Supplementary note: sequence edits at the interface of an antibody Fv with a PA4642 family protein

The surface covered by the binder is mostly helical, with loops along one side. It is largely polar and rich in glutamine, and it carries both acidic and lysine side chains, with small nonpolar patches between them. It belongs to a PA4642 family protein from Kistimonas, and the binder is an antibody Fv with a heavy chain (HC) and a light chain (LC). No laboratory binding data stand behind this note: structures and effects alike were computed. Each edit was made on the best design so far, called the parent sequence. Residues are numbered sequentially along each chain.

Target sequence: MNKKDKQKVIGETLSNEQLKTFLTLEPADHTHPDYHILLRAYRALTAENFARFLHFFVEEGKNLQAPGPDQGTIADLVSQHKQSADYLKALQTLSSS
Starting Fv, the first parent sequence: VH: EVQLVESGGGLVQPGKSLKLSCEASGFTFSKYNMHWVRQAPGRGLESVAYINFKSSSIKYADAVKGRFTVSRDNAKNLLFLQMNILKSEDTAMYYCARQNVLVLYWGQGTMVTVSS VL: DIQMTQSPSSLPASLGDRVTINCQASQDISDTLNWYQQKPGKAPKLLIYYADSLADGVPSRFSGSGSGRDSSFTISSLESEDIGSYYCQQLKNGRATFGPGTKLEIK

Backbone model:
């Protein structure tokens, strides 16, 4: 088991190319592709890297409001978790236009 | 500049219908989930209806369920609220609101008065 | 559904006062609580989002805090332009719920 799946590591910085690989992820089911990408990025990235990733996500024209299986957005999922405030703030920043 | 402009309010008798419109500009309307929120004179804010960006998820307050219908025309940047069987307790300022993540940005509202 | 309460309902205060408004949710909403100001005859305006972040253009005399079920909103030194009503709000799965409001008046 990899102990670093959701662990934040001081000093860890991903390259732009590593971040952009999330844009190619595809769901195995009927999940909306944009929601799937957001979920996978949220689960894998620190809030700092997630914020950087969101710039590429929006630049590609993908939709931050994409519905998940329960028709909620990624923000609805993230808001249920403690210590996710920086992720919500990252989402908020990118949705301001 | 982001703008939400509501219209279609007015004075109507109980039991009649009105259709409200909200025209959006300055942003990509088809990417945003939208809300109708109302405020009776001297009262607080009350959610009325929700519709997601592609109309695949729609929700209503219990007080209006079965009487009101929210819809949108993404090609024309329009949000609608069809209000049927109006009651005096529906008297309120009706606001169109754009959902940004978990916050709301508001139009200026349109007043609906239901009175004999 | 999440129920929101807010206290006080009416708040007369003097210029320069420190003013605090409290909001409580019926269940844990983490730090997703927002605060809106509504001046008479105007639409609500976002002041604080996600408990403690200032919206663009909002003066630093406004602040917020809280998590879980309890949140507060503070004006550090009341100014005459702050007259109006204040609402806390949360949003989950398309359902927005508002506190009943606090009417802030200069005495």
């Amino acid at each position: 088991m990899n102990k670093k799946d959701k662990q934040k590591v001081i000093g860890e910085t991903l390259s732009n190319e590593q971040l952009k690989t999330f844009l190619t992820l595809e769901p195995a089911d009927h999940t909306h592709p944009d929601y799937h990408i957001l979920l996978r990025a949220y689960r894998a990235l620190t809030a700092e890297n997630f914020a950087r990733f969101l710039h590429f996500f929006v630049e590609e024209g993908k939709n931050l409001q994409a519905p998940g299986p329960d028709q909620g957005t990624i923000a609805d999922l993230v808001s249920q978790h403690k210590q996710s405030a920086d992720y919500l703030k990252a989402l908020q920043t990118l949705s301001s236009s | 500049e982001v703008q939400l402009v509501e219209s279609g309010g007015g004075l109507v008798q109980p039991g009649k219908s009105l259709k409200l419109s909200c025209e959006a500009s300055g942003f990509t309307f088809s990417k945003y989930n939208m809300h109708w929120v109302r405020q009776a004179p001297g009262r607080g804010l009350e959610s009325v209806a929700y519709i997601n960006f592609k109309s695949s998820s729609i929700k209503y307050a219990d007080a209006v369920k079965g009487r009101f219908t929210v819809s949108r025309d993404n090609a024309k940047n329009l949000l609608f609220l069809q209000m049927n069987i109006l009651k005096s307790e529906d008297t309120a300022m009706y606001y169109c609101a754009r959902q940004n993540v978990l916050v709301l940005y508001w139009g200026q509202g349109t007043m609906v008065t239901v009175s004999s | 559904d999440i129920q929101m309460t807010q206290s006080p309902s009416s708040l007369p205060a003097s210029l320069g006062d420190r003013v605090t408004i409290n909001c409580q949710a019926s269940q844990d909403i983490s730090d997703t609580l927002n605060w809106y100001q509504q001046k008479p005859g105007k639409a609500p305006k976002l002041l604080i989002y996600y408990a403690d972040s200032l919206a663009d253009g909002v003066p630093s005399r406004f602040s917020g805090s809280g998590s879980g079920r309890d949140s507060s909103f503070t004006i550090s030194s009341l100014e005459s332009e702050d007259i109006g009503s204040y609402y806390c709000q949360q949003l989950k799965n398309g359902r927005a719920t508002f506190g009943p409001g606090t009417k802030l008046e200069i005495k």

In the starting model, HC Phe53 packed on target Gln65, Ala66 and Pro67, while HC Val101 and Leu102 covered target Leu91, Gln92 and Ala75. LC Tyr50 lay on target Leu88, Lys89 and Gln92, and LC Asp52 formed a salt bridge with target Lys89.

1. The first round made the edit S53R in CDR-L2 of the LC, and it was predicted to impair binding severely. Ser53 had sat at the edge of the interface, just within reach of target Lys89. With Arg53 the complex could not be modelled with confidence, so no new contact can be described. A likely reason is repulsion, since arginine and Lys89 are both positively charged. The parent sequence was kept.

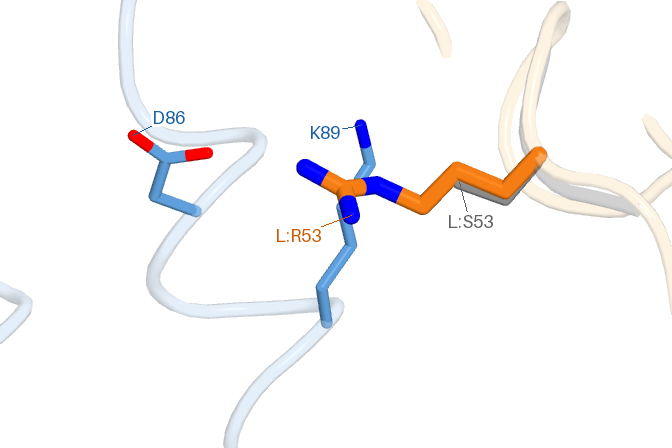
LC S53R laid onto the pose of the earlier design, near target Asp86 and Lys89, with the old side chain in gray, the new one in orange and the target's residues in blue. Throughout, dashed lines are the polar contacts of just the one model drawn; the description keeps to bonds found in a majority of the models.

2. S56K, in CDR-H2 of the HC, was expected to leave binding about where it was. Ser56 had hydrogen-bonded to target Gln71, whereas Lys56 only grazed that residue, and nearby HC Asn33 no longer packed on target Gln65. That these losses cost so little suggests the serine's hydrogen bond contributed little in this setting. The edit was not carried forward.

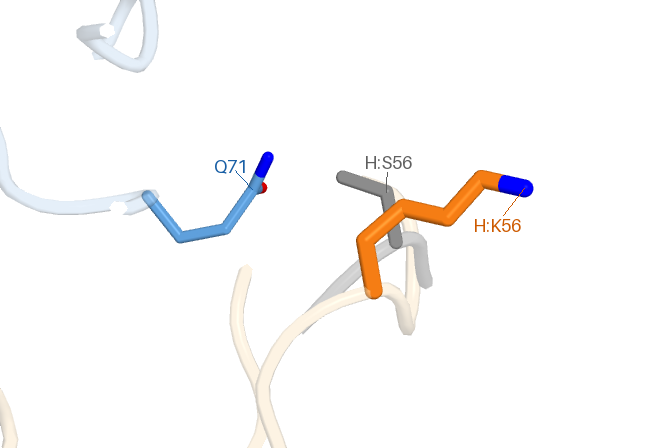
HC S56K beside target Gln71.

3. This round combined three HC edits, K31S + F53Y + N100D, and the set was predicted to impair binding. Lys31 (CDR-H1) had hydrogen-bonded to the backbone of target Gly61 and packed on Asn63; Phe53 (CDR-H2) had covered Gln65, Ala66 and Pro67; Asn100 (CDR-H3) had hydrogen-bonded to the backbone of Ser95. The new complex gave no reliable model, so its contacts cannot be compared, and the harm cannot be assigned to any one edit. The parent sequence stood.

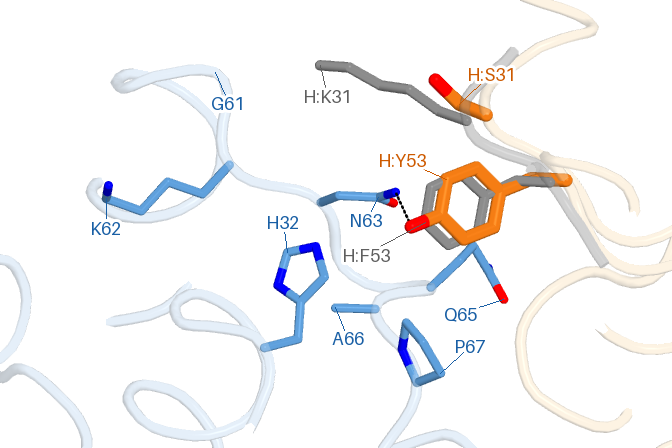
HC K31S and F53Y near target His32, Gly61, Lys62, Asn63, Gln65, Ala66 and Pro67.

4. N33E, in CDR-H1 of the HC, was expected to hurt binding badly. Asn33 had both packed on and hydrogen-bonded to target Gln65, one neutral amide against another. No trustworthy placement was obtained with Glu33. The longer side chain also brought a negative charge to a spot where a neutral one had fitted, which may be why it was poorly tolerated. The parent sequence remained unchanged.

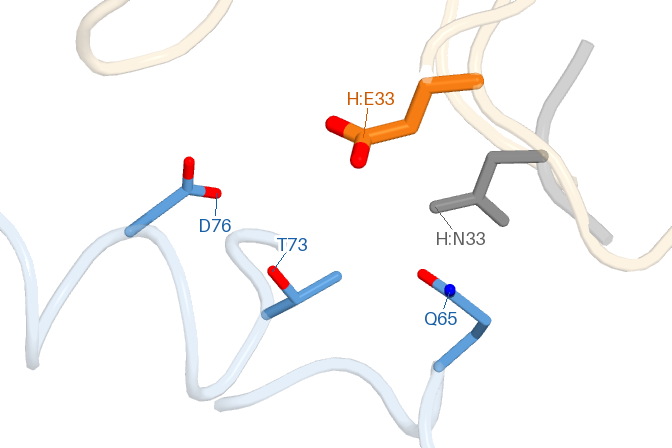
HC N33E near target Gln65, Thr73 and Asp76.

5. S57Y, in CDR-H2 of the HC, was predicted to improve binding. Ser57 had packed on target Gln71, and Tyr57 packed on the same residue. HC Asn33 lost its packing on target Gln65 in the new model. The probable gain is the broader surface that an aromatic ring can lay against the glutamine. S57Y was carried forward into the parent sequence.

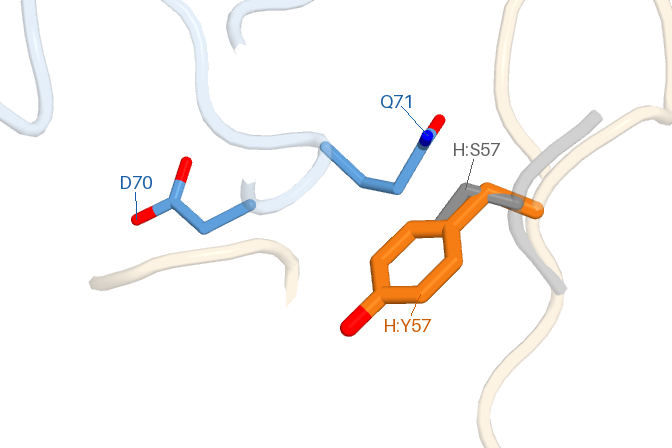
HC S57Y near target Asp70 and Gln71.

6. Three LC edits were made together, D28E + I29S in CDR-L1 and D52Y in CDR-L2, with little predicted change in binding. Asp28 had paired with target Lys82 and Asp52 with target Lys89, both as salt bridges, while Ile29 had lain at the margin near Ser79. None of the three replacements held a steady contact, and LC Ser53 lost a hydrogen bond to Lys89. The contacts alone do not explain why so much could go at so little cost. The set was not adopted.

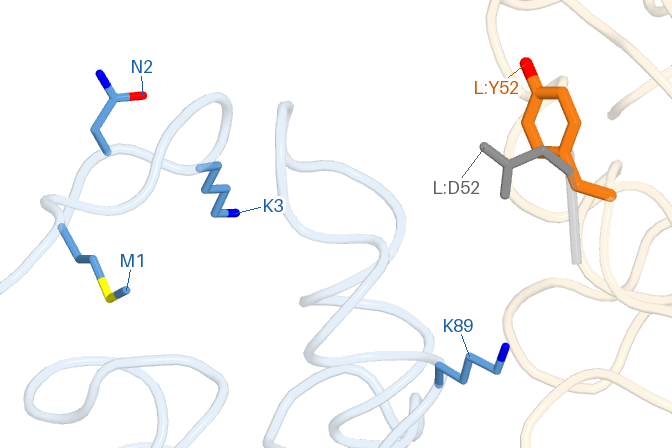
LC D52Y near target Met1, Asn2, Lys3 and Lys89.

7. Y57D returned to the CDR-H2 position changed in round 5 of the HC, and it was predicted to impair binding. Asp57 still packed on target Gln71, as Tyr57 had, and LC Tyr50 gained packing on target Lys89. The likeliest loss is the aromatic surface, which the small, charged aspartate cannot replace. Tyr57 was retained.

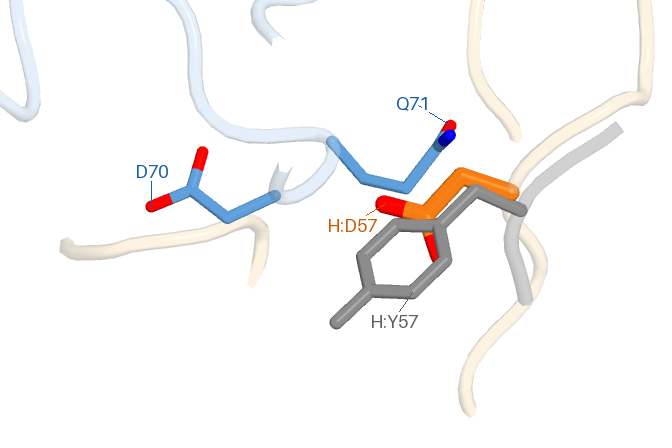
HC Y57D near target Asp70 and Gln71.

8. L91N, in CDR-L3 of the LC, was expected to hurt. Yet neither Leu91 nor Asn91 did more than skim target Asp76, and HC Phe53 even gained packing on target Ala66. The listed contacts therefore do not account for the result. The swap from a nonpolar to a polar side chain may have disturbed the loop itself, but the model does not show this. The parent sequence was kept.

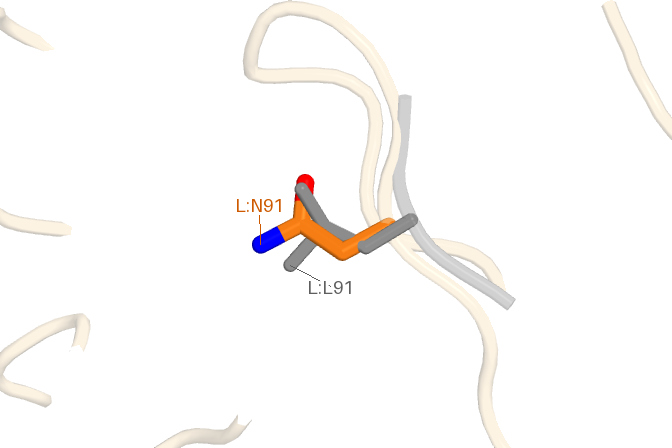
LC L91N, with no target residue close enough to be drawn.

9. D52E, in CDR-L2 of the LC, was predicted to make no real difference. Asp52 had formed a salt bridge with target Lys89; Glu52, with the same charge on a longer side chain, formed no steady contact. LC Tyr50 gained packing on Lys89, which may have made up for the lost pairing. The parent sequence kept Asp52.

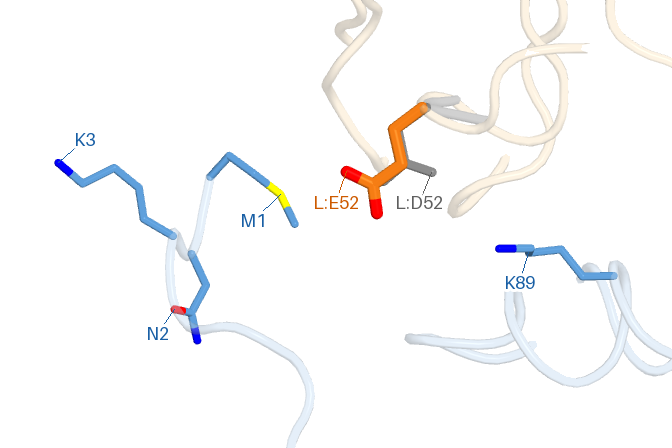
LC D52E near target Met1, Asn2, Lys3 and Lys89.

10. N93Y, in CDR-L3 of the LC, was predicted to improve binding. Asn93 had reached the target only through its backbone, which hydrogen-bonded to Asp76. Tyr93 kept that bond, and its side chain added hydrogen bonds to Asp70 and Gln80 and packing on Asp70, Gly72 and Asp76. Tyrosine probably suited this polar stretch because it offers both a broad ring and a hydroxyl group. N93Y joined the parent sequence.

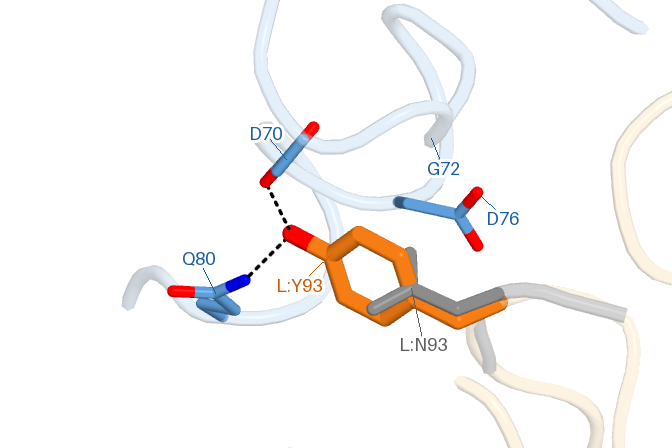
LC N93Y near target Asp70, Gly72, Asp76 and Gln80.

11. S30N, in CDR-L1 of the LC, was expected to help. The side chain of Ser30 had hydrogen-bonded to the backbone of target His81. That of Asn30 bonded instead to the backbone of Ser79 and Gln80, and to Lys82. Elsewhere, HC Lys31, Phe53 and Val103 gained contacts with target Asn63, Ala66 and Gln92, while LC Asp31 lost its packing on Ala85. The larger, amide-bearing side chain can make more polar contacts than serine, a plausible source of the gain. S30N was carried forward.

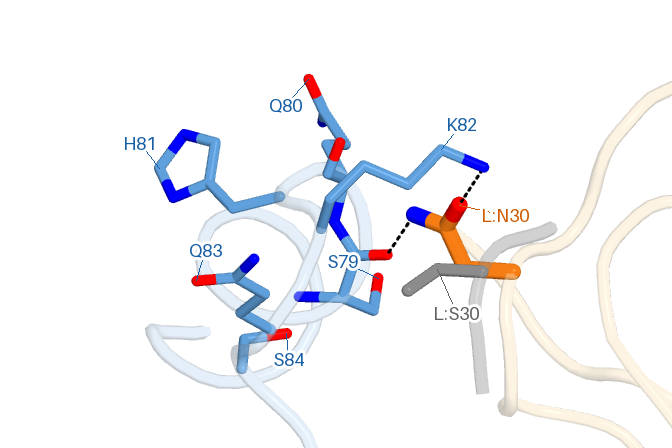
LC S30N near target Ser79, Gln80, His81, Lys82, Gln83 and Ser84.

12. L102R, in CDR-H3 of the HC, was predicted to impair binding severely. Leu102 had packed on target Ala75. Arg102 did so too, and added a salt bridge with Asp76 and a hydrogen bond to Ser79. Against this, HC Tyr32 lost its hydrogen bond to the backbone of target Ser95, and LC Asn30 exchanged Lys82 for the backbone of His81. Placing a charge where a nonpolar side chain had sat probably cost more than the new polar contacts returned. The edit was dropped.

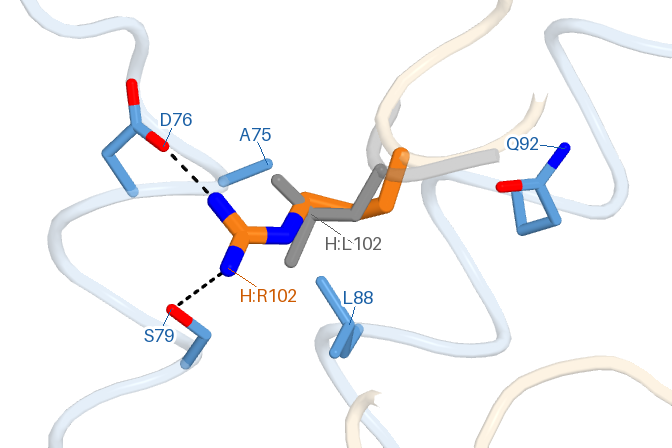
HC L102R near target Ala75, Asp76, Ser79, Leu88 and Gln92.

13. This round joined Y57S (CDR-H2) + V101F (CDR-H3) in the HC with Y50L (CDR-L2) in the LC, and binding was expected to suffer heavily. Ser57 only brushed target Gln71, where Tyr57 had packed. Phe101 gave up Val101's contact with Gln92 but reached Leu64, Gln65, Ala75 and Ser95 as well as Leu91. Leu50 packed on Leu88 and Lys89 but lost Tyr50's packing on, and hydrogen bond to, Gln92. HC Lys31, Tyr32 and Phe53 also lost contacts. Loss of two tyrosines may have contributed, though the edits cannot be separated. The parent sequence stood.

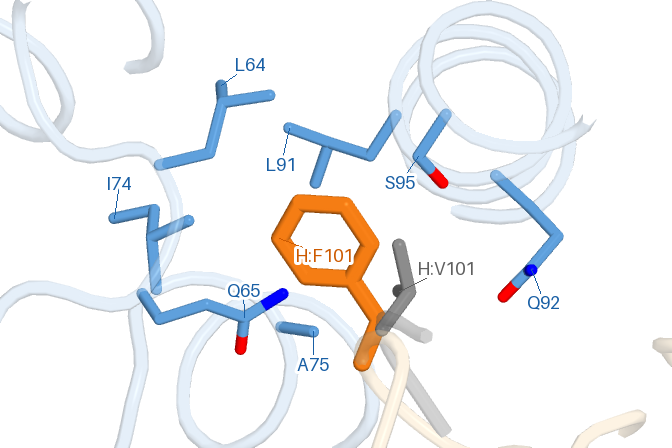
HC V101F near target Leu64, Gln65, Ile74, Ala75, Leu91, Gln92 and Ser95.

14. Y32R, in CDR-H1 of the HC, was predicted to leave binding nearly unchanged. The side chains of Tyr32 and Arg32 both hydrogen-bonded to the backbone of target Ser95, and this shared contact probably explains the near-equal result. HC Asn33 and Gln99 gained backbone hydrogen bonds to target Gln65, with no clear predicted benefit. Tyr32 was retained.

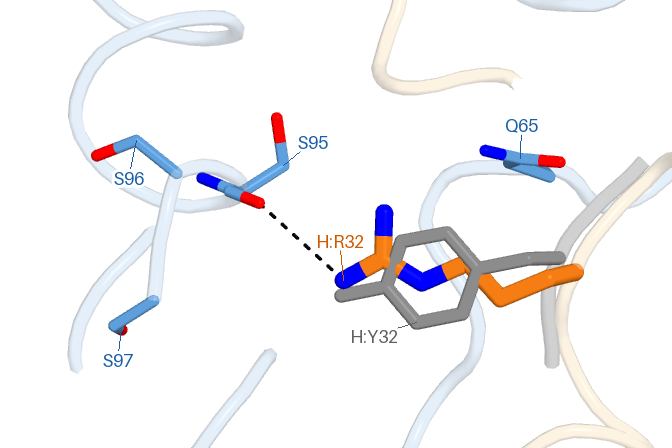
HC Y32R near target Gln65, Ser95, Ser96 and Ser97.

15. Here K31H (CDR-H1) + F53L (CDR-H2) in the HC were combined with D28S (CDR-L1) in the LC, and the set was predicted to improve binding. His31 kept the packing on target Asn63 and the backbone hydrogen bond to it, but lost the side-chain bond to the backbone of Gly61. Leu53 kept only Gln65 of Phe53's three contacts, and Ser28 lost the salt bridge with Lys82. HC Asn52 and Ser56 gained hydrogen bonds to target Gln71, which may have offset these losses. No single edit can be credited. All three entered the parent sequence.

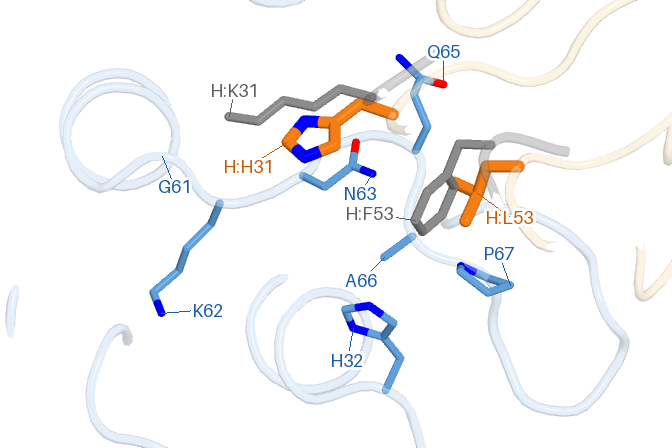
HC K31H and F53L near target His32, Gly61, Lys62, Asn63, Gln65, Ala66 and Pro67.

16. L102T, in CDR-H3 of the HC, was expected to hurt. Leu102 had packed on target Ala75 and Leu88. Thr102 instead hydrogen-bonded to Gln92 through both its backbone and its side chain, while LC Tyr50 lost its own bond to that residue. Threonine is smaller and more polar, so it probably filled this nonpolar spot less well. Leu102 stayed in the parent sequence.

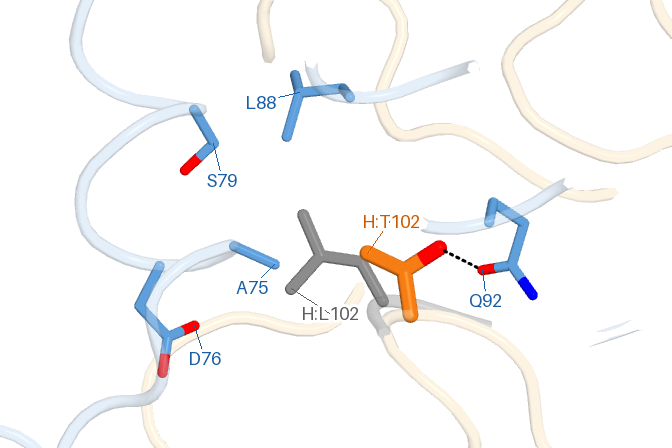
HC L102T near target Ala75, Asp76, Ser79, Leu88 and Gln92.

17. H31D, in CDR-H1 of the HC, was predicted to have almost no effect. Asp31 still packed on target Asn63 but lost the backbone hydrogen bond that His31 had made to it, and HC Leu53 no longer packed on target Gln65. The neutral asparagine may simply be undemanding about charge in its partner. The edit was not adopted.

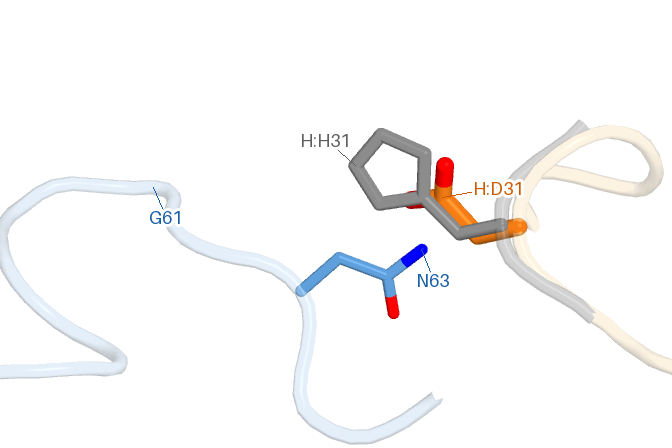
HC H31D near target Gly61 and Asn63.

18. D31V, in CDR-L1 of the LC, was expected to change binding very little. Asp31 and Val31 each packed on target Ala85, and neither made a polar contact there. The small alanine seems to accept either side chain. The parent sequence kept Asp31.

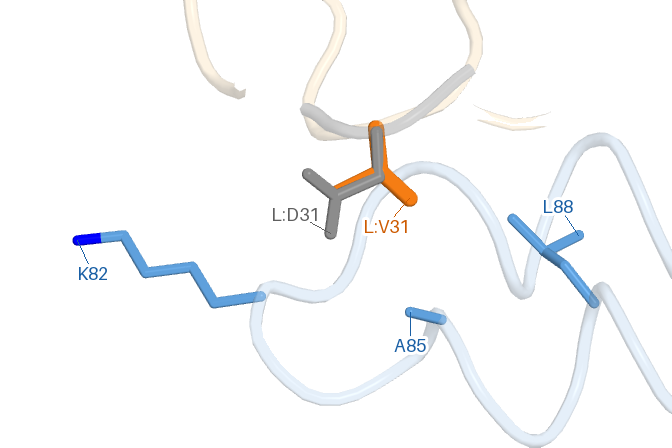
LC D31V near target Lys82, Ala85 and Leu88.

The best design overall was thus the parent sequence left by round 15. It carried K31H + F53L + S57Y in the HC and D28S + S30N + N93Y in the LC, and was predicted to bind far better than the starting Fv.

Final Fv: VH: EVQLVESGGGLVQPGKSLKLSCEASGFTFSHYNMHWVRQAPGRGLESVAYINLKSSYIKYADAVKGRFTVSRDNAKNLLFLQMNILKSEDTAMYYCARQNVLVLYWGQGTMVTVSS VL: DIQMTQSPSSLPASLGDRVTINCQASQSINDTLNWYQQKPGKAPKLLIYYADSLADGVPSRFSGSGSGRDSSFTISSLESEDIGSYYCQQLKYGRATFGPGTKLEIK

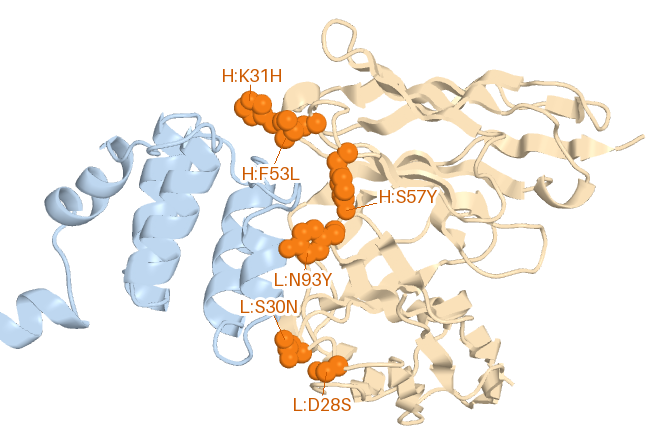
The whole final complex, with the target in pale blue, the binder in pale orange and the side chains that differ from the start as orange spheres.

Taken together, the predictions favor a binder that meets this target's polar, glutamine-rich surface with tyrosines and neutral hydrogen-bonding side chains, and its small nonpolar patch with a nonpolar one. At HC position 57, tyrosine against target Gln71 was favored over serine and aspartate. At LC position 93, tyrosine was favored for reaching Asp70, Gly72, Asp76 and Gln80, and at LC position 30, asparagine for bonding along the backbone at Ser79 and Gln80. HC position 102 calls for leucine over Ala75 and Leu88: arginine and threonine both fared worse, despite new polar contacts.

The predictions also advise against arginine at LC position 53, close to Lys89, and glutamate at HC position 33, facing Gln65. LC Leu91 is best left alone, though its contacts do not say why. HC Val101 and LC Tyr50 touch the target in the final model, but their replacements were tried only in combination, so their individual worth is unsettled. The same doubt covers histidine at HC position 31, leucine at HC position 53 and serine at LC position 28, which improved the prediction only as a set.

Other positions look more forgiving. HC positions 32 and 56 and LC positions 31 and 52 accepted changes with little predicted effect, even where a hydrogen bond or salt bridge was lost. A new polar contact is therefore no guarantee of a better design, nor a lost one of a worse design; what matters more is whether the side chain suits its surroundings in size, charge and polarity.